Researcher: A phenylalanine on the first helix of the target, a DUF7344 domain-containing protein from Natronococcus, lies against both helices of our 63-residue minibinder.

The target sequence is MDRTETFEVLASADRQLVLHELVRRNGTSSVEQLSQSVAARRHQLAPEDLDEQAIERARFRLTRTHLPKLAERDVIHLDWDEDAVALADGKNAARVFGLSEELECFPPDDALEHPSRSW

The starting binder is PIEFDFSGFSEEERDELFIALIRASVEVEARALETLDDEEAERISDEFQRYLADIVRQLEAAA

Folding the sequences together gives this model.
């Protein structure tokens, strides 16, 4: 992938959160788990404190826009019937995930939090 | 559309700008989702992302 194609994959807050969550889960997740994680991260709430409507709004954004964009570029594999999402194992996925890790501005790690994420 | 002159950029400078453009797009989307309903946030984010993608395309064409 050139920079133009890579930009299209990485240039979204929601897509970054999906990629991070997939890495955290060792490459596999479900649409429901991703939706809950994205909603929790956006609102900075524990899963038990989330409004169900916030989870449904995140699910809508992921299923309508973000998961299809990732699948189109062979970054993930989607199985809608099984509600399954998995990291692809090709060069596109490896390049995207390597770069996503270098982009520092996303999920707070255990040691440091970036102020830009609390706004 | 704005046209940029990237002919003097090294590959390192191109990478630095590319990363900065990704971060800018992400920040605009995150902010829009905080302040607007999802449909309007998507519209604004998509418009901004397309603008930045054009800059990335110009950056690649000059490489």
């Amino acid at each position: 992938m050139d920079r133009t194609e890579t930009f299209e994959v990485l240039a979204s807050a929601d897509r970054q959160l999906v990629l991070h969550e997939l890495v955290r889960r060792n490459g596999t997740s479900s649409v429901e788990q991703l939706s809950q994680s994205v909603a929790a991260r956006r609102h900075q709430l524990a899963p038990e404190d989330l409004d169900e409507q916030a989870i449904e709004r995140a699910r809508f954004r992921l299923t309508r826009t973000h998961l299809p964009k990732l699948a189109e570029r062979d970054v993930i594999h989607l199985d809608w019937d099984e509600d399954a999402v998995a990291l692809a194992d090709g060069k596109n996925a490896a390049r995207v995930f390597g770069l996503s890790e270098e982009l520092e501005c996303f999920p707070p790690d255990d040691a440091l939090e970036h102020p830009s994420r609390s706004w | 559309p704005i046209e940029f002159d990237f002919s003097g950029f090294s590959e390192e400078e191109r990478d630095e700008l590319f990363i900065a453009l990704i971060r800018a797009s992400v920040e605009v989307e995150a902010r829009a989702l905080e302040t607007l309903d999802d449909e309007e946030a998507e519209r604004i984010s998509d418009e901004f992302q397309r603008y930045l993608a054009d800059i990335v395309r110009q950056l690649e064409a000059a490489a």

How should I read the comparisons?

Modeller: Every structure and binding effect here is a computed, presumably reasonable guess, and none is measured. Each round alters the template, the best binder so far. Swapped residues are the binder's, and the partners they touch are the target's.

Researcher: Take D15→E/I22→W/R23→N/E29→K, all in helix 1. D15 pairs with R3, I22 touches F7, L10 and L103, R23 touches L103, and E29 hydrogen-bonds to S12.

Modeller: Predicted affinity falls sharply, and no reliable pose emerges. The bulky tryptophan or the reversed charge could be responsible, but these swaps cannot be separated.

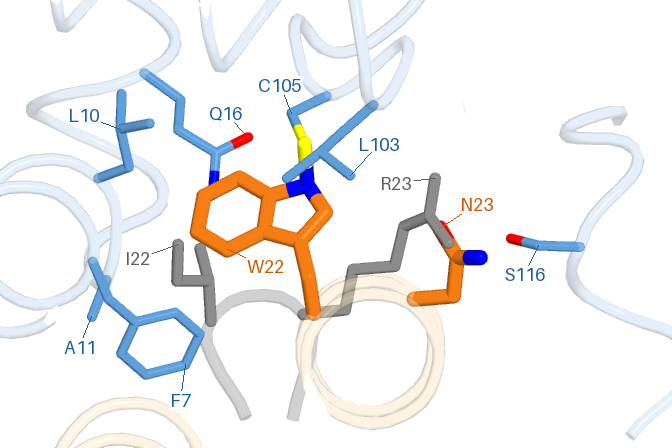
I22→W/R23→N near target F7, L10 and L103, with old side chains gray, new ones orange and target residues blue. Only one of the repeated predictions is pictured each time, with dashes for its possible hydrogen bonds; the description keeps to bonds found in a majority of the models.

Researcher: What about I22→F/E27→V? I22 sits on that hydrophobic patch, while E27 has no lasting partner.

Modeller: It scores far below the template. F22 reaches A11 and C105 too, but the binder shifts, and its E11 loses a salt bridge to R3. The ring may be too large for this spot.

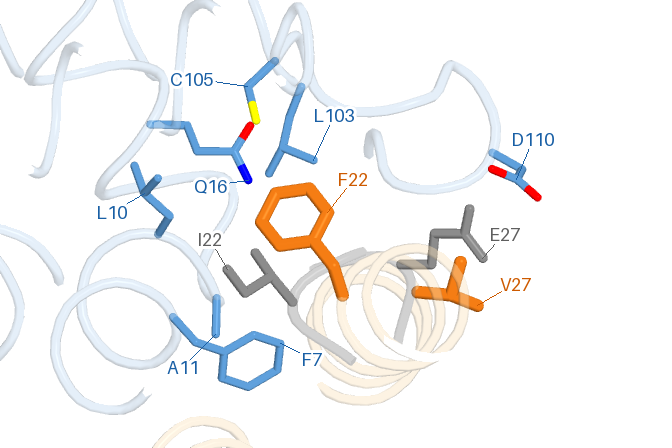
I22→F/E27→V with target F7, L10, L103 and C105.

Researcher: Next is L21→I/L33→A/L36→K/L52→F. L21 grazes F7, L52 rests on it, L33 lies against R42 and R61, and the loop's L36 has no regular contact.

Modeller: That ranks much lower. I21 and F52 both meet F7, but A33 scarcely reaches R42, and binder S25 and E29 lose hydrogen bonds. Alanine may be too short to support this end of the helix.

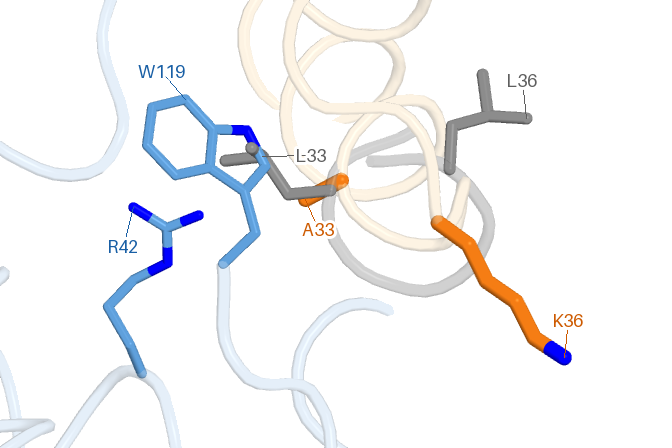
L33→A/L36→K near target R42 and W119, with the old binder laid onto the new pose.

Researcher: And F18→Y/E42→L? F18 nestles among R3, T6, F7 and L99. E42, in helix 2, pairs with R64 and hydrogen-bonds to T65.

Modeller: Predicted affinity rises, making this the template. The pose shifts, with Y18 hydrogen-bonding to the backbone of R3 and F7, and L42 lying against F60, R61, R64 and T65. Binder E29 also gains a salt bridge to target R42. The added hydroxyl or leucine's nonpolar packing could explain the gain.

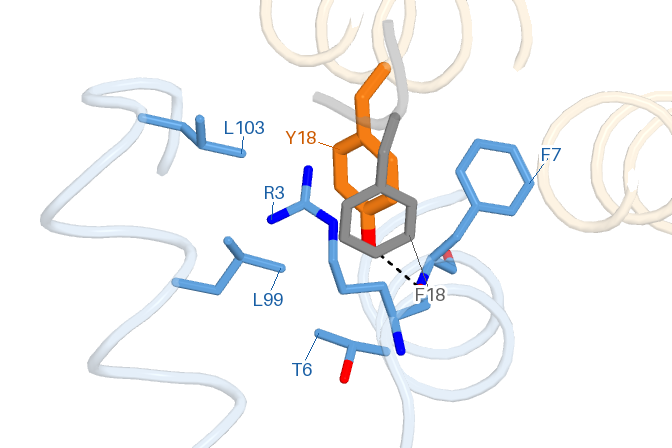
F18→Y among target R3, T6, F7, L99 and L103.

Researcher: How about L33→I/E39→V? L33 now touches R61 and W119, its backbone bonding to R57. E39 touches F60 and pairs with R64.

Modeller: It ranks level, so the template stays. I33 keeps the backbone bond and lies on R42 and R61. V39 retains F60 without the salt bridge, which suggests that bridge is dispensable.

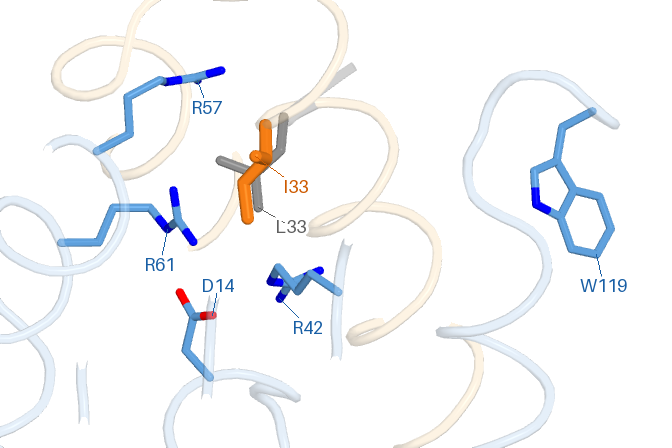
L33→I beside target R42, R57, R61 and W119.

Researcher: Then L21→G/A30→L/R31→H/E60→Y. L21 rests on F7, A30 brushes R42 and W119, R31 skims H114, and E60 pairs with R3.

Modeller: This is expected to reduce affinity. L30 gains packing on A13 and R42, but G21 nearly loses F7, and Y60 offers R3 a hydrogen bond in place of a charge. Binder E29 also loses its salt bridge. Glycine may additionally loosen the helix.

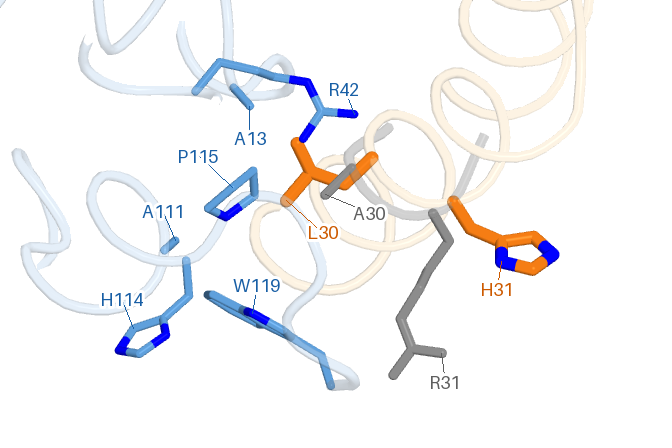
A30→L/R31→H near target A13, R42, H114 and W119.

Researcher: What of Y18→N/R23→T/D38→A/D46→R? Y18 bonds to the backbone of R3 and F7. R23 pairs with D110, D38 with R57 and R61, and D46 with K69.

Modeller: It ranks far lower, with no dependable placement. Removing the ring and those complementary charges together is probably too much, and R46 would put a positive charge near K69.

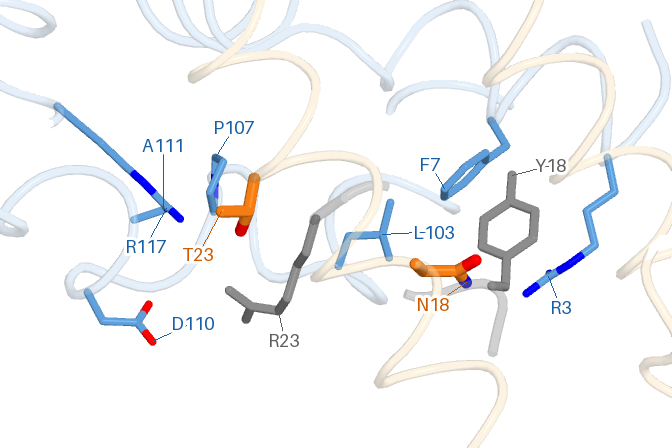
Y18→N/R23→T near target R3, F7, L103 and D110.

Researcher: Consider L33→K/E34→Q. L33 touches R61 and W119, and E34 touches S116 and W119.

Modeller: Predicted affinity falls steeply. K33 finds a salt bridge with D14 but sits close to the positive R42 and R61, while Q34 holds no partner. Binder E29 loses its bridge to R42. Repulsion plausibly outweighs the new pairing.

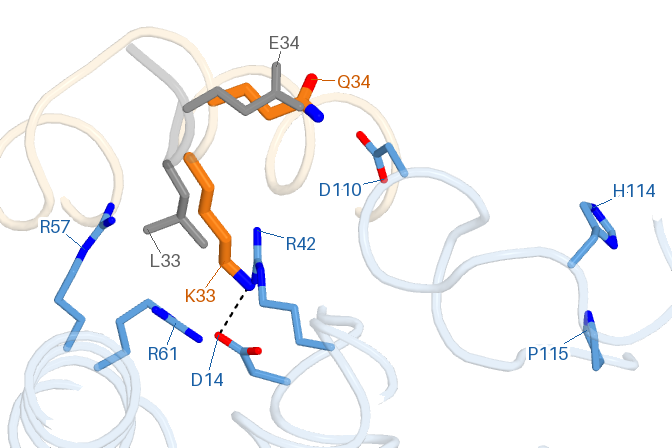
L33→K/E34→Q with target D14, R42, R57 and R61.

Researcher: And E29→K/L42→M? E29 bonds to S12 and the A13 backbone and pairs with target R42, though it lies near the acidic D14. Binder L42 covers F60, R61, R64 and T65.

Modeller: The pair scores far below the template and yields no trustworthy pose. Methionine is the milder change, so I suspect the lysine, which would face an arginine.

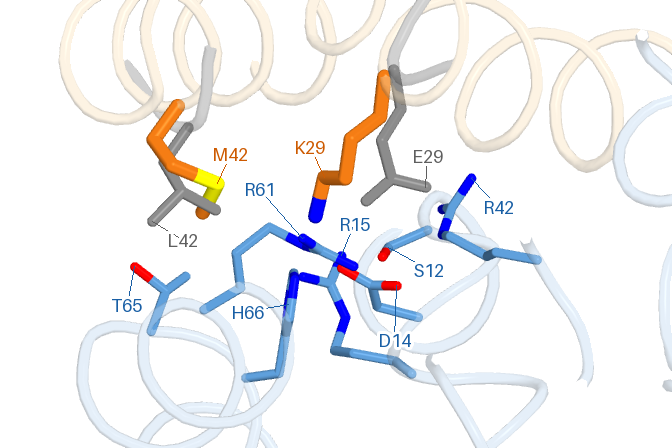
E29→K/L42→M near target S12, D14, R42 and T65, with the variant laid onto the earlier design's pose.

Researcher: What about V26→I/L33→I? V26 touches S12, A13 and A111, and L33 touches R61 and W119.

Modeller: Predicted affinity holds about steady, and the template is kept. I26 trades A111 for P108, while I33 again meets R42 and R61. Similar nonpolar side chains seem to do similar work here.

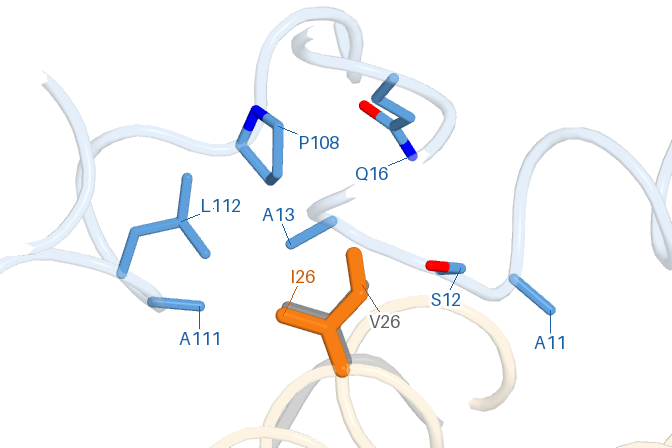
V26→I with target S12, A13, P108 and A111.

Researcher: Now D15→S/I19→L/V26→T/L42→F. D15 pairs with R3 and touches L103, I19 meets L103 and C105, V26 lies over S12 and A13, and L42 sits in the patch around F60.

Modeller: It ranks lower. S15 loses its partners, L19 moves to F106, T26 keeps S12 and A13, and F42 retains only T65. The lost charge pair and thinner packing may both contribute.

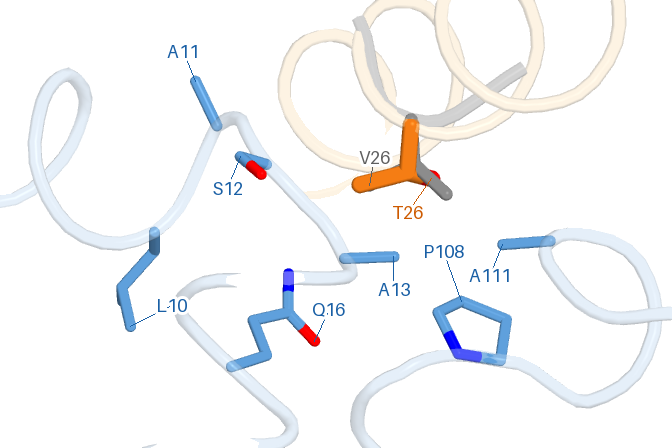
V26→T beside target S12, A13 and A111.

Researcher: How does Y18→W/L21→I/S25→N/E27→K fare? Y18 and L21 touch F7, S25 bonds to the A11 backbone, and E27 has no settled contact.

Modeller: It is expected to reduce affinity greatly. I21 and N25 preserve the old contacts, and K27 only brushes D110. W18 still bonds to R3's backbone but loses F7 and L103, so the larger ring may fit poorly.

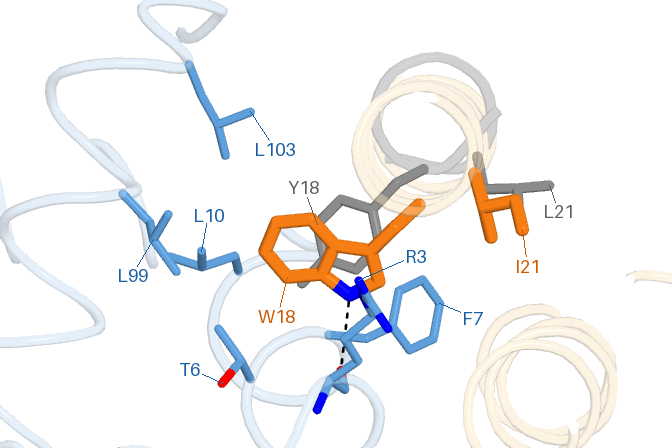
Y18→W/L21→I among target R3, F7, L99 and L103.

Researcher: Take L21→I/E29→K. L21 lies on F7, and E29 links S12, A13 and R42.

Modeller: That scores far below the template. I21 keeps F7, but K29 turns to the A11 backbone and W119. The binder shifts, drawing its Y18 off F7 and L103. Lysine likely disrupts the polar anchor, although I21 also appears only in designs that rank much lower.

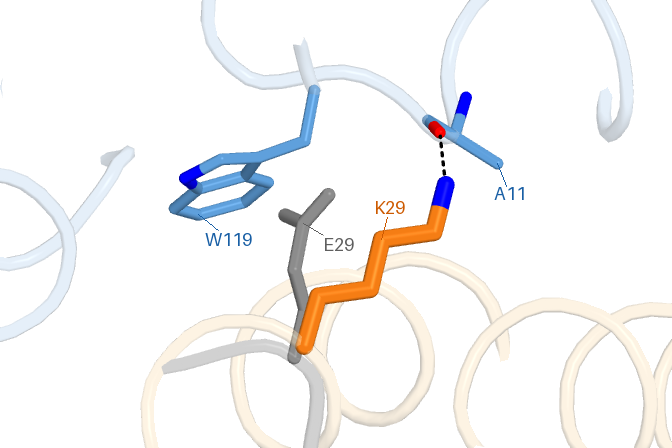
E29→K near target A11 and W119, with the old binder laid onto the new pose.

Researcher: And I22→L/A30→T? I22 touches F7 and L10, while A30 only skims R42 and W119.

Modeller: Predicted affinity is essentially unchanged, so neither swap is adopted. L22 adds A11 and C105, and T30 hydrogen-bonds to R42, without evident benefit. Position 22 seems to accept leucine more readily than aromatic rings.

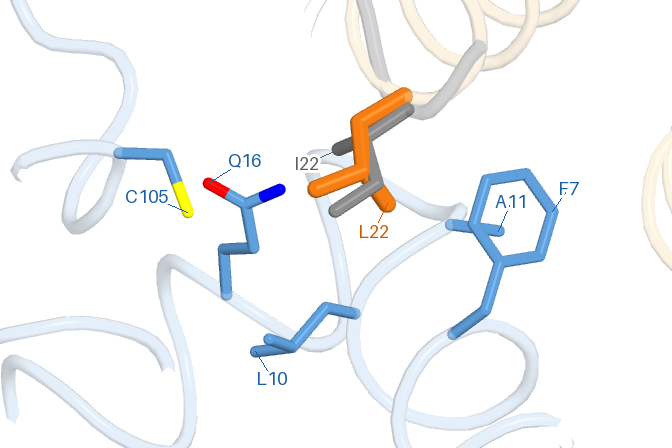
I22→L with target F7, L10, A11 and C105.

Researcher: What about I19→V/V26→Q/L33→I/Q49→V? I19 touches L103 and C105, V26 covers S12 and A13, and L33 meets R61 and W119. Q49, in helix 2, bonds to R15 and the A11 backbone.

Modeller: This is expected to enhance affinity and becomes the template. V19 keeps its partners, Q26 adds hydrogen bonds to Q16 and the L10 backbone, I33 meets R42 and R61, and V49 rests on E8 and A11. Since I33 featured in level rounds, glutamine's polar reach or the valines seem likelier causes.

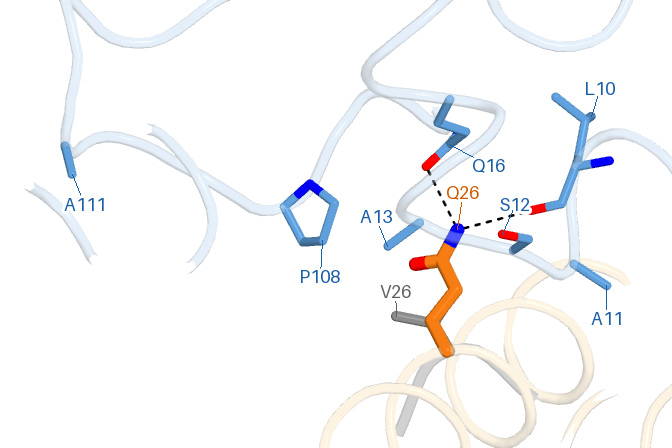
V26→Q with target L10, S12, A13 and Q16.

Researcher: Then E29→H/L52→F/A53→H/E60→Q. E29 pairs with R42, L52 touches F7, A53 touches F7 and E8, and E60 pairs with R3.

Modeller: Predicted affinity falls a long way. H29 still bonds to S12 and Q60 bonds to T4, but both salt bridges disappear. F52 and H53 remain on F7, while binder D15 and Y18 leave L103. Lost charges or crowding around F7 could be the cause.

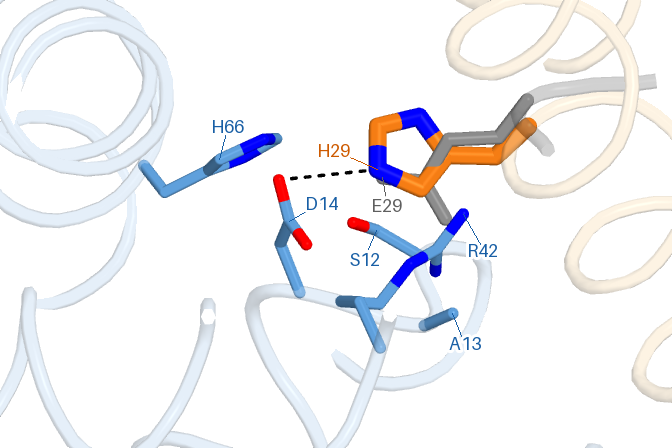
E29→H near target S12, A13, D14 and R42.

Researcher: Which design ranks highest overall?

Modeller: The one carrying F18→Y/I19→V/V26→Q/L33→I/E42→L/Q49→V, which scores far above the start and has a confidently predicted interface.

Its sequence is PIEFDFSGFSEEERDELYVALIRASQEVEARAIETLDDEEALRISDEFVRYLADIVRQLEAAA

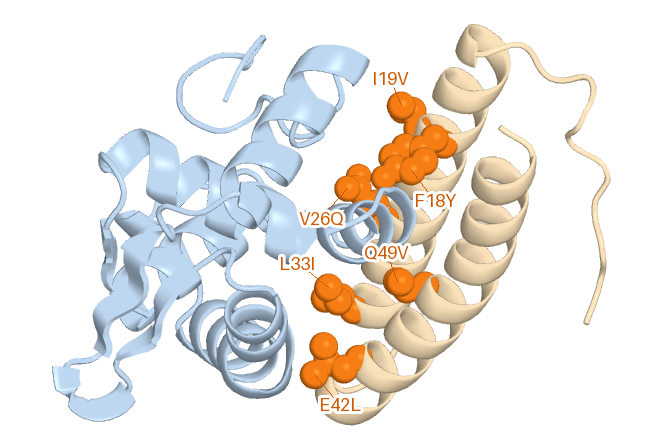
The whole final complex, with the target pale blue, the binder pale orange and side chains that differ from the start as orange spheres.

Researcher: So what does this target want from a binder?

Modeller: The predictions favor surrounding target F7 with binder Y18, whose ring packs and whose hydroxyl can bond to backbone, and with modest aliphatic side chains at 21, 22, 52, 53 and 56. They favor valine at 19 and 49, glutamine at 26 reaching Q16, leucine or isoleucine at 33, and leucine at 42 against target F60.

Acids suit the target's basic residues: binder D15 and E60 face R3, D38 faces R57 and R61, D46 faces K69, and E29 joins S12 and R42. Every design replacing E29 ranks far lower.

The models argue against lysine at 29 or 33, alanine at 33, aromatics at 22, and asparagine or tryptophan at 18. All these swaps come in combinations, so each individual preference remains an inference.